Reshaping a minibinder against an NlpC/P60 domain-containing protein

The starting design is a helical minibinder of 89 residues, set against the strands and loops of an NlpC/P60 domain-containing protein from the Patescibacteria group. All structures and changes in binding described here are computed, not measured.

Target sequence: MIKIKKQKVEPILMETYLRVIYNSTGSKIFKNLYAKVNGKKTDITQNGHLSCAFYVSSILFLFKLIREIHATVDGTAKDLRKSGWKEIKKPKLGSVLVWKEQRNIDDNKPHKHIGFYIGKAKAISNNSKYGYPTEHNWKIRKIESIFWHPLIK

Starting binder: MSEIFKKVKKMTPEEEKAFLKEQREELAKLMGVSPDADELEKLLDDSDMDDLEKFLAELAKKILEKNGGKYTEEDVKDQVYIFKLAINL

In silico complex, binder last:
């Protein structure tokens, strides 16, 4: 921080939010979420294989755009609605995308999926097979919901 | 689990990229276009997803029939998803 003279600092939420999302690709930060499950220490995101909701909600939580960090898509979506996110029909830069259930290559089980729209028909979401966020086309899976927060402007 | 998902699941990221490149070449051949054609890149962006999936499903069936085995709707859906990943490559 520059200390030469007093300066007015006005954060630009949208720019920093998007930069964090872009920089998250390939990151190992969201691989592990430890909890006790029936008393046993467990990595409930299984080294990144189940990290899509943890990834999205962690970034949203950092910017105070959601109330809590979540391990599930449905929990994240419920919190989005409680936190002033609105459902919209077409994605805007920084939208949260929820994709319909589809079988994952990694475990052959149906999963909803969640990620960020980053413009130009691209999204970033956690790749279950690789265990980290990757960039891809936003319609690679069928869309269930698109969320937008008025404060991201 | 479909055979193609079993195969892809075992791949490293580098192996998967090479496999998807081969799948892109096969898709382009079935469509009669260059694998580098703008037509492939625009499919995900410009198409209604239901229409695109129906189109890709017909191409997927041709591959699955050529391989000589019976196939299920799951096999077709999984091959369609692999084609979408290959287009996105």
């Amino acid at each position: 921080m520059i200390k030469i003279k007093k300066q007015k600092v006005e954060p630009i939420l949208m720019e920093t939010y998007l930069r964090v999302i872009y920089n998250s690709t390939g990151s190992k930060i969201f691989k592990n979420l430890y909890a006790k499950v029936n008393g046993k220490k467990t990595d409930i995101t299984q080294n990144g294989h189940l990290s899509c909701a943890f990834y999205v909600s962690s970034i949203l939580f950092l910017f105070k755009l959601i109330r809590e960090i979540h391990a599930t898509v449905d929990g994240t979506a419920k919190d989005l609605r409680k936190s002033g996110w609105k459902e919209i029909k077409k994605p805007k830069l920084g939208s949260v995308l929820v994709w319909k259930e589809q079988r994952n290559i990694d475990d052959n089980k149906p999963h909803k999926h969640i990620g960020f729209y980053i413009g130009k028909a691209k999204a970033i979401s956690n790749n279950s097979k690789y265990g980290y966020p990757t960039e891809h086309n936003w319609k690679i899976r069928k869309i269930e919901s698109i969320f937008w927060h008025p404060l991201i402007k | 689990m479909s055979e193609i998902f079993k195969k892809v699941k075992k791949m490293t990221p580098e192996e998967e990229k090479a496999f998807l490149k081969e799948q892109r070449e096969e898709l382009a051949k079935l469509m009669g276009v260059s694998p580098d054609a703008d037509e492939l890149e625009k499919l995900l962006d410009d198409s209604d997803m239901d229409d695109l999936e129906k189109f890709l499903a017909e191409l997927a069936k041709k591959i699955l029939e050529k391989n000589g085995g019976k196939y299920t709707e799951e096999d077709v859906k999984d091959q369609v998803y692999i084609f979408k990943l290959a287009i996105n490559l």

Every residue named here with a number above 100 is the target's, and the rest are the binder's. Helix 1 lays F5 and V8 against target I105, while helix 2 brings P13 and E16 to Y130. Helix 3 meets N137 and K139, and acidic side chains on helix 4 pair with K142. Helix 5 spans the site, from E74 and D78 at R103 to L85 at I140 and N88 beside H136. This design is the first running best.

Is the K9R+L44Y variant predicted to hold onto the target as well as before? Yes, about as well. R9 keeps the lysine's hydrogen bond to the D106 backbone and also reaches I105, while Y44 adds packing against K139. The hydrogen bonds from D45 and S47 to the target disappear, which may offset these gains. The starting design stays.

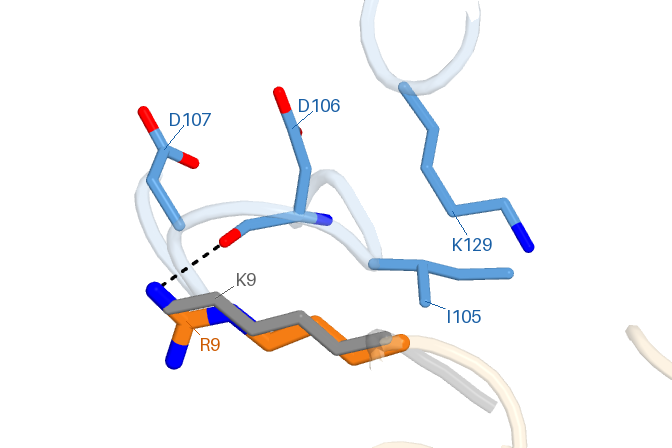
K9R near target I105, D106 and K129, with the old side chain in gray, the new one in orange and the target's residues in blue. Only one of the repeated predictions is pictured each time, with dashes for its possible hydrogen bonds; the discussion ignores those that don't recur across predictions.

Does Y81F+K84Q help or harm predicted binding? It harms it, and the pair is dropped. F81 rests against Q102 and I105 just as the tyrosine does. Q84, however, only grazes I140, where the longer lysine both packs and donates a hydrogen bond to the backbone. That points to position 84, although neither substitution is tested alone.

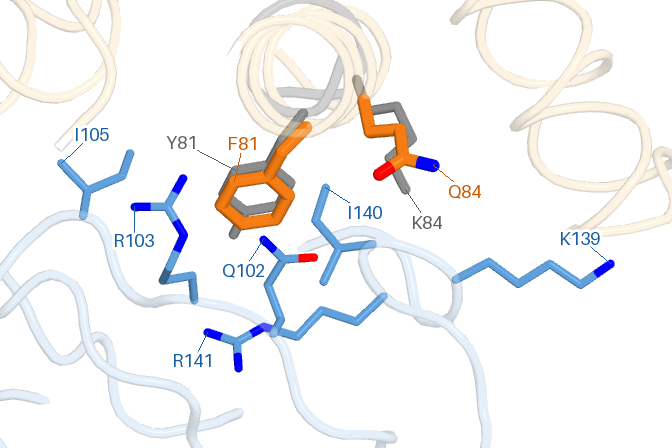
Y81F+K84Q with target residues including Q102, I105 and I140.

Is L44S+D45W expected to bind more tightly than the running best? No, less tightly. On helix 3, the small serine gives up most of the leucine's contact with N137, along with the backbone hydrogen bond to K139. W45 leans on A121 but loses the aspartate's hydrogen bond to N137. The new nonpolar contact seems too little compensation, and neither change is kept.

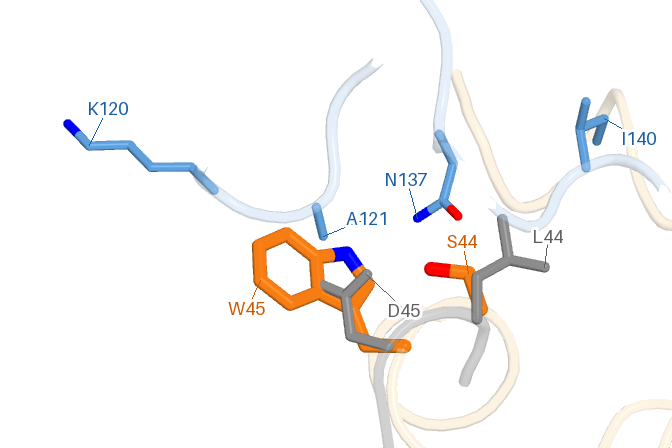
L44S+D45W beside target A121, N137 and I140.

What is the predicted effect of E16W+L85F? Negative, and strongly so. E16 forms a salt bridge with K129 and a hydrogen bond with Y130, whereas tryptophan only lies against these residues and I105. Binder K9 also lets go of D106, while F85 still touches I140. Losing the polar pairings is a plausible cause, though a cost from the bulkier F85 cannot be excluded.

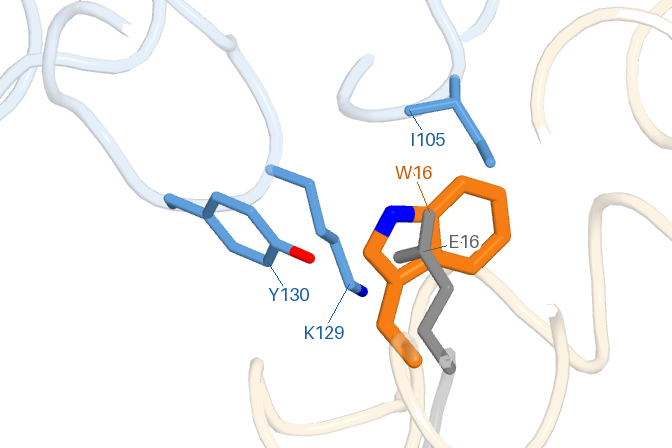
E16W among target I105, K129 and Y130.

After K9R+L44Y+N88D, does predicted binding go down? No, it goes up. D88 on helix 5 keeps the asparagine's contact with H136 and its hydrogen bond to the N137 backbone, and adds a salt bridge with K122. R9 still holds D106, and Y44 spreads over N137, K139 and I140. Since K9R+L44Y alone makes little difference, N88D appears to supply the gain in this setting, probably by adding a complementary charge with almost no change in shape. All three substitutions enter the running best.

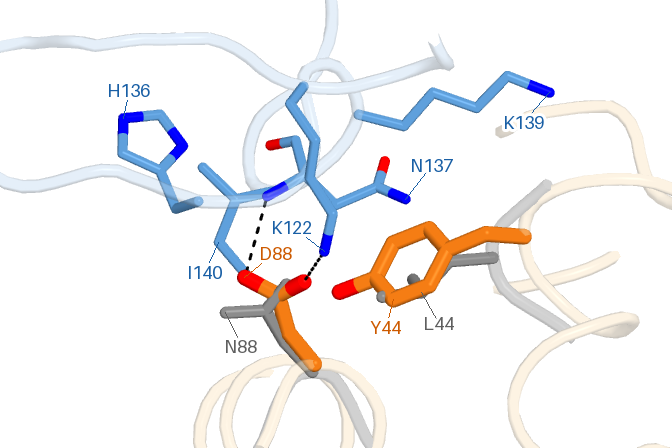
N88D and L44Y with target K122, H136, N137, K139 and I140.

What is the likely effect of K29E+K77E? No real change is predicted. Position 29 on helix 2 has no lasting contact with the target as either residue. E77 gains a salt bridge with R103, but that arginine already has E74 and D78 as partners, so a third acid may add little. The pair is not carried forward.

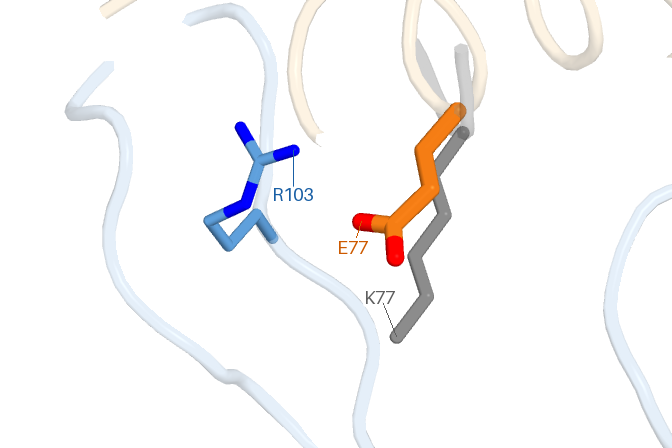
K77E next to target R103.

Does the modelled K29E+L52G variant hold on as well as the running best? No, it holds on less well. Neither position touches the target steadily, before or after, so direct contacts do not explain the loss. Glycine may loosen helix 4 by making it more flexible and removing the leucine's bulk. Elsewhere, Y44 loses its backbone hydrogen bond to K139.

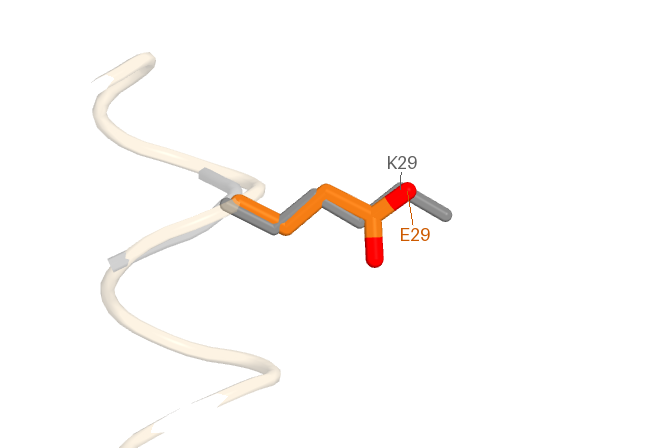
K29E, with no target residue near enough to be drawn.

Does F5L+Y44L help or harm computed binding? It harms it greatly, and both changes are discarded. L5 still meets I105, and L44 retains the tyrosine's contacts apart from packing against K139. Farther off, Y81 comes away from Q102 and I105. The large F5 ring may help organize that patch, but this variant cannot separate the two substitutions.

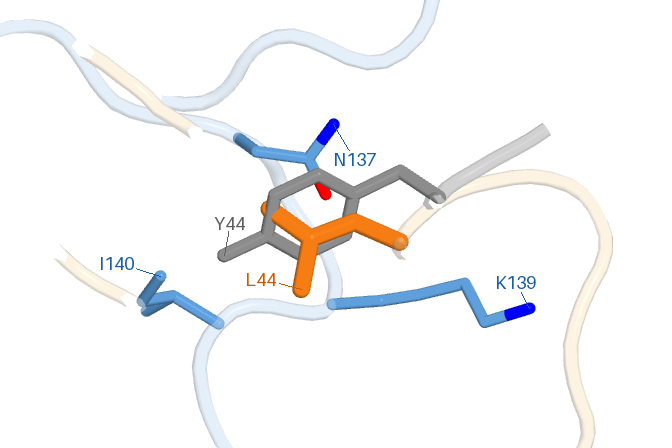
Y44L against target N137, K139 and I140.

Is E53D+D88L predicted to bind more tightly than the running best? No, far less tightly. D53 forms a salt bridge with K142, which E53 merely rests against in the running best. L88 lies on N137 and I140, but its side chain can neither pair with K122 nor form a hydrogen bond. The loss fits a preference for aspartate at 88, though E53D may contribute.

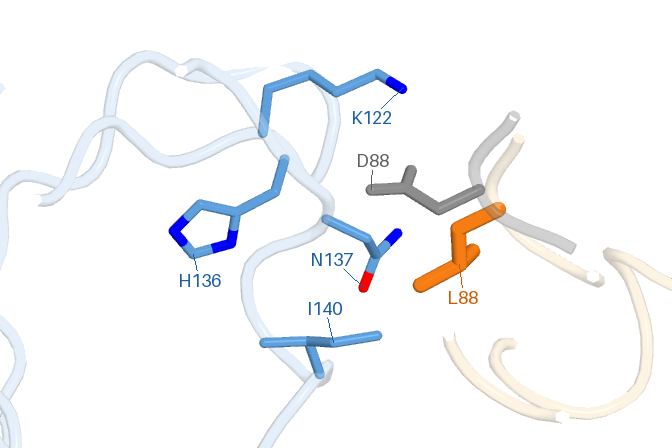
D88L with target K122, H136, N137 and I140.

What is the computed effect of Y44K+D88E? Negative, by a wide margin. The binder adopts a different pose, in which K44 has none of the tyrosine's contacts and E88 pairs with K139 instead of K122. A lysine at 44 may be repelled by K139, but with the whole binder shifted, the loss is hard to assign to either substitution.

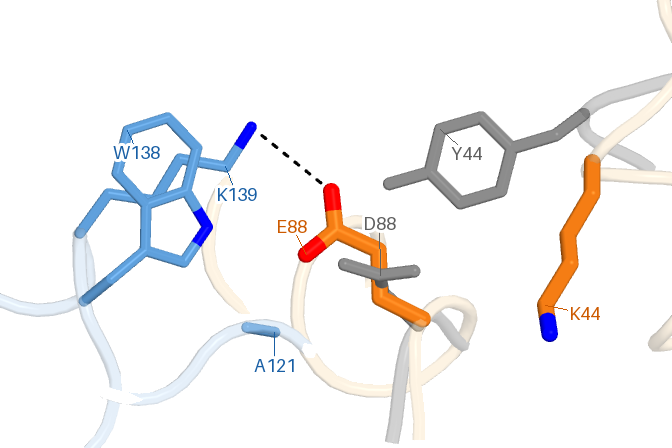
Y44K+D88E near target A121, W138 and K139, with the old binder laid onto the new pose.

Does predicted binding fall after E53D+D78E? Yes, it falls sharply. D53 again forms a salt bridge with K142, but E78 loses the aspartate's bridge to R103 and only brushes N108. Nearby, E74 stops packing against R103. Both substitutions preserve charge, which suggests that the length of an acidic side chain matters at one or both positions.

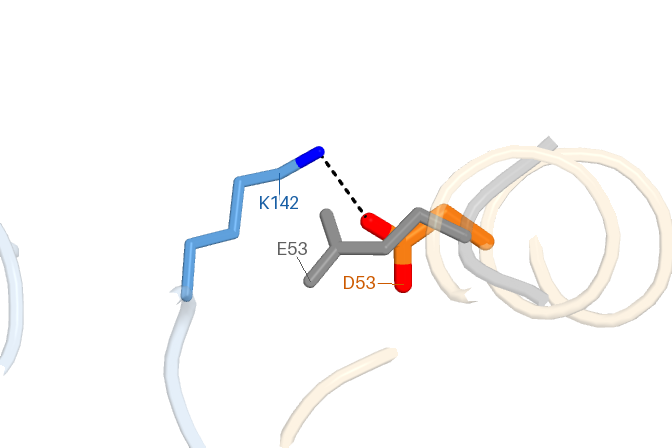
E53D beside target K142.

What is P13V+L85V likely to do? A large loss in binding is predicted. The valines keep the original partners, Y130 for position 13 and I140 for position 85, but E16 loses both its hydrogen bond and its packing with Y130. Proline may set the start of helix 2 so that E16 lines up, and valine may suit helix 5 less well than leucine does.

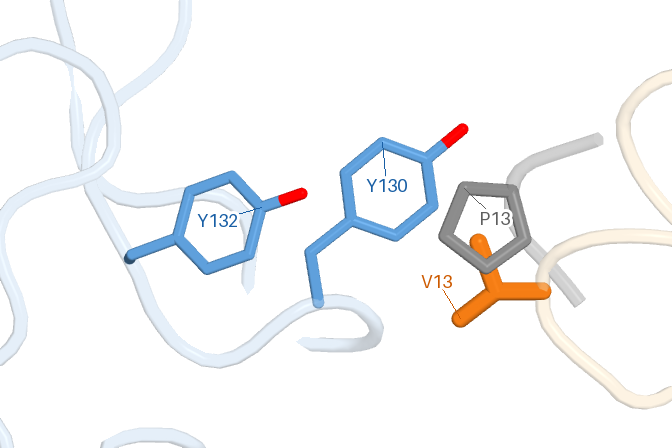
P13V near target Y130 and Y132.

Is E53Y+D88E expected to hold onto the target as well as before? No, much less well. Y53 leaves K142 and finds no steady partner. E88 keeps the K122 salt bridge and hydrogen bonds to N137, yet no longer rests on H136, and K84 loses its hydrogen bond to I140. The extra length at 88 may disturb the fit, or the acid at 53 may be missed.

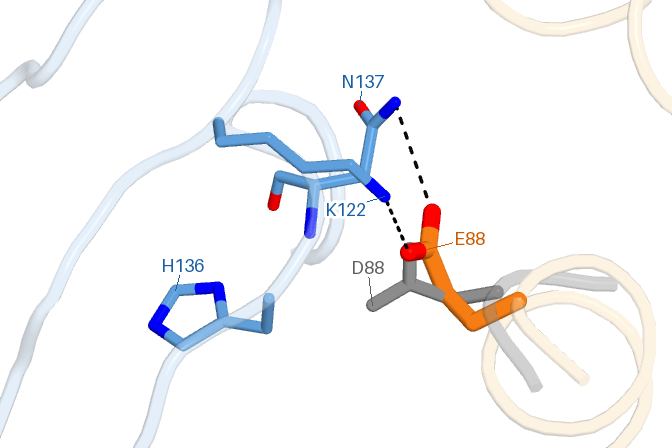
D88E with target K122, H136 and N137.

Does Y44L+M49P help or harm modelled binding? It helps, and this variant becomes the running best. L44 touches only N137, and P49 largely gives up the methionine's packing against K139 and K142. K84 also leaves I140. Meanwhile, D45 regains its hydrogen bond to N137 and takes over from S47 in bonding to K139 through its backbone. The contacts alone do not explain the gain, but proline may steady the start of helix 4 in a favorable shape. The result also casts more suspicion on F5L in the earlier F5L+Y44L variant.

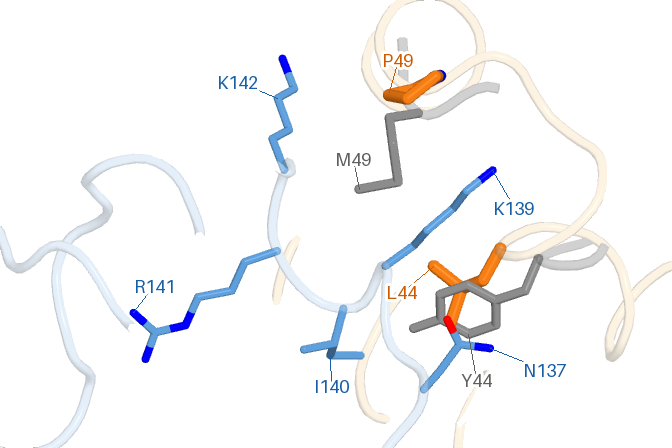
Y44L+M49P alongside target N137, K139, I140 and K142.

Is F5V+E74S computed to bind more tightly than the running best? No, far less tightly. V5 still touches I105, though with a much smaller side chain. S74 makes hydrogen bonds to R103 in place of the glutamate's salt bridge and packing. Lost bulk, lost charge or both could be responsible, and neither substitution is kept.

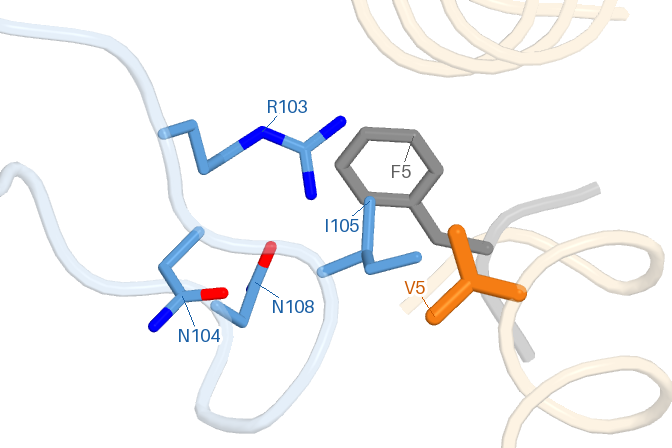
F5V with target R103, N104, I105 and N108.

What verdict describes the predicted effect of P13A+E16Y? Negative. A13 still contacts Y130, and Y16 lies against K129 and Y130, but the glutamate's salt bridge and hydrogen bond are gone. As with tryptophan, an aromatic ring seems a poor exchange for those polar contacts, although the missing proline may also count.

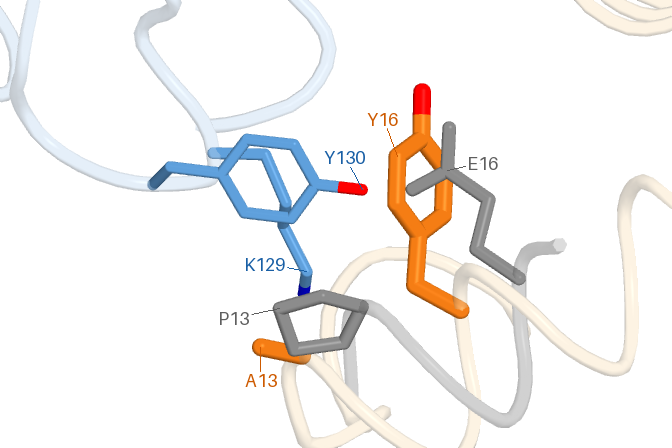
P13A+E16Y beside target K129 and Y130.

After V8T+D45E+L85I, does expected binding drop? Yes, steeply. T8 preserves the valine's contacts with I105 and K129. E45 keeps the aspartate's hydrogen bonds and also reaches A121 and W138. I85, however, loses the leucine's hold on I140, perhaps because it branches closer to the backbone. That is the most visible cost, though any of the three substitutions could contribute.

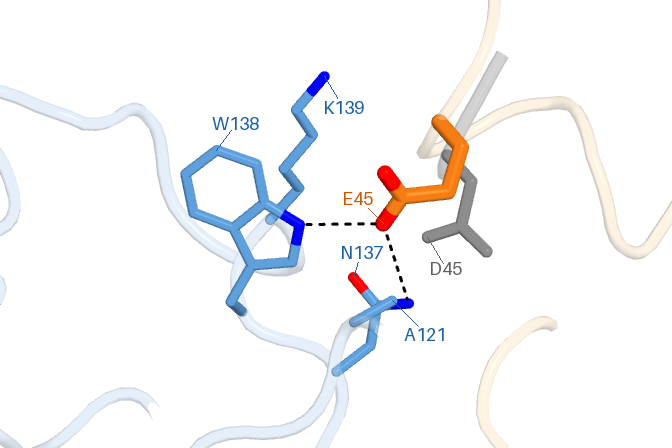
D45E among target A121, N137, W138 and K139.

The best design overall carries K9R+M49P+N88D, with position 44 back at its original leucine. It is predicted to bind far better than the starting design, and its interface is modelled with confidence.

Final binder: MSEIFKKVRKMTPEEEKAFLKEQREELAKLMGVSPDADELEKLLDDSDPDDLEKFLAELAKKILEKNGGKYTEEDVKDQVYIFKLAIDL

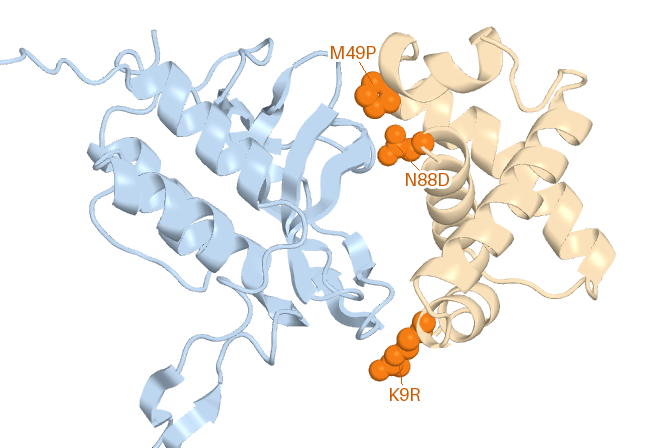
The final complex, with the target in pale blue, the binder in pale orange and the side chains that differ from the start as orange spheres.

The predictions favor a binder that meets this target's positive charges with well-placed acids. The clearest case is aspartate at 88, which pairs with K122 while fitting against H136 and N137. E16 serves K129 and Y130, E74 and D78 share R103, and D50, never varied, pairs with K142. Between these anchors, the favored design covers I105 and I140 with F5, V8, Y81 and L85, and sets P13 against Y130. Near N137 and K139, it combines a hydrophobic residue at 44 with aspartate at 45, followed by proline at 49. Either lysine or arginine appears acceptable at 9.

Because the substitutions come in groups, most single-position preferences remain inferences. Still, the predictions argue against aromatic residues at 16, smaller side chains at 5, serine or lysine at 44, glycine at 52, and replacing the leucine at 85. They also favor keeping the acids at 78 and 88 short, since the same charge on a longer side chain does not reproduce the same contacts.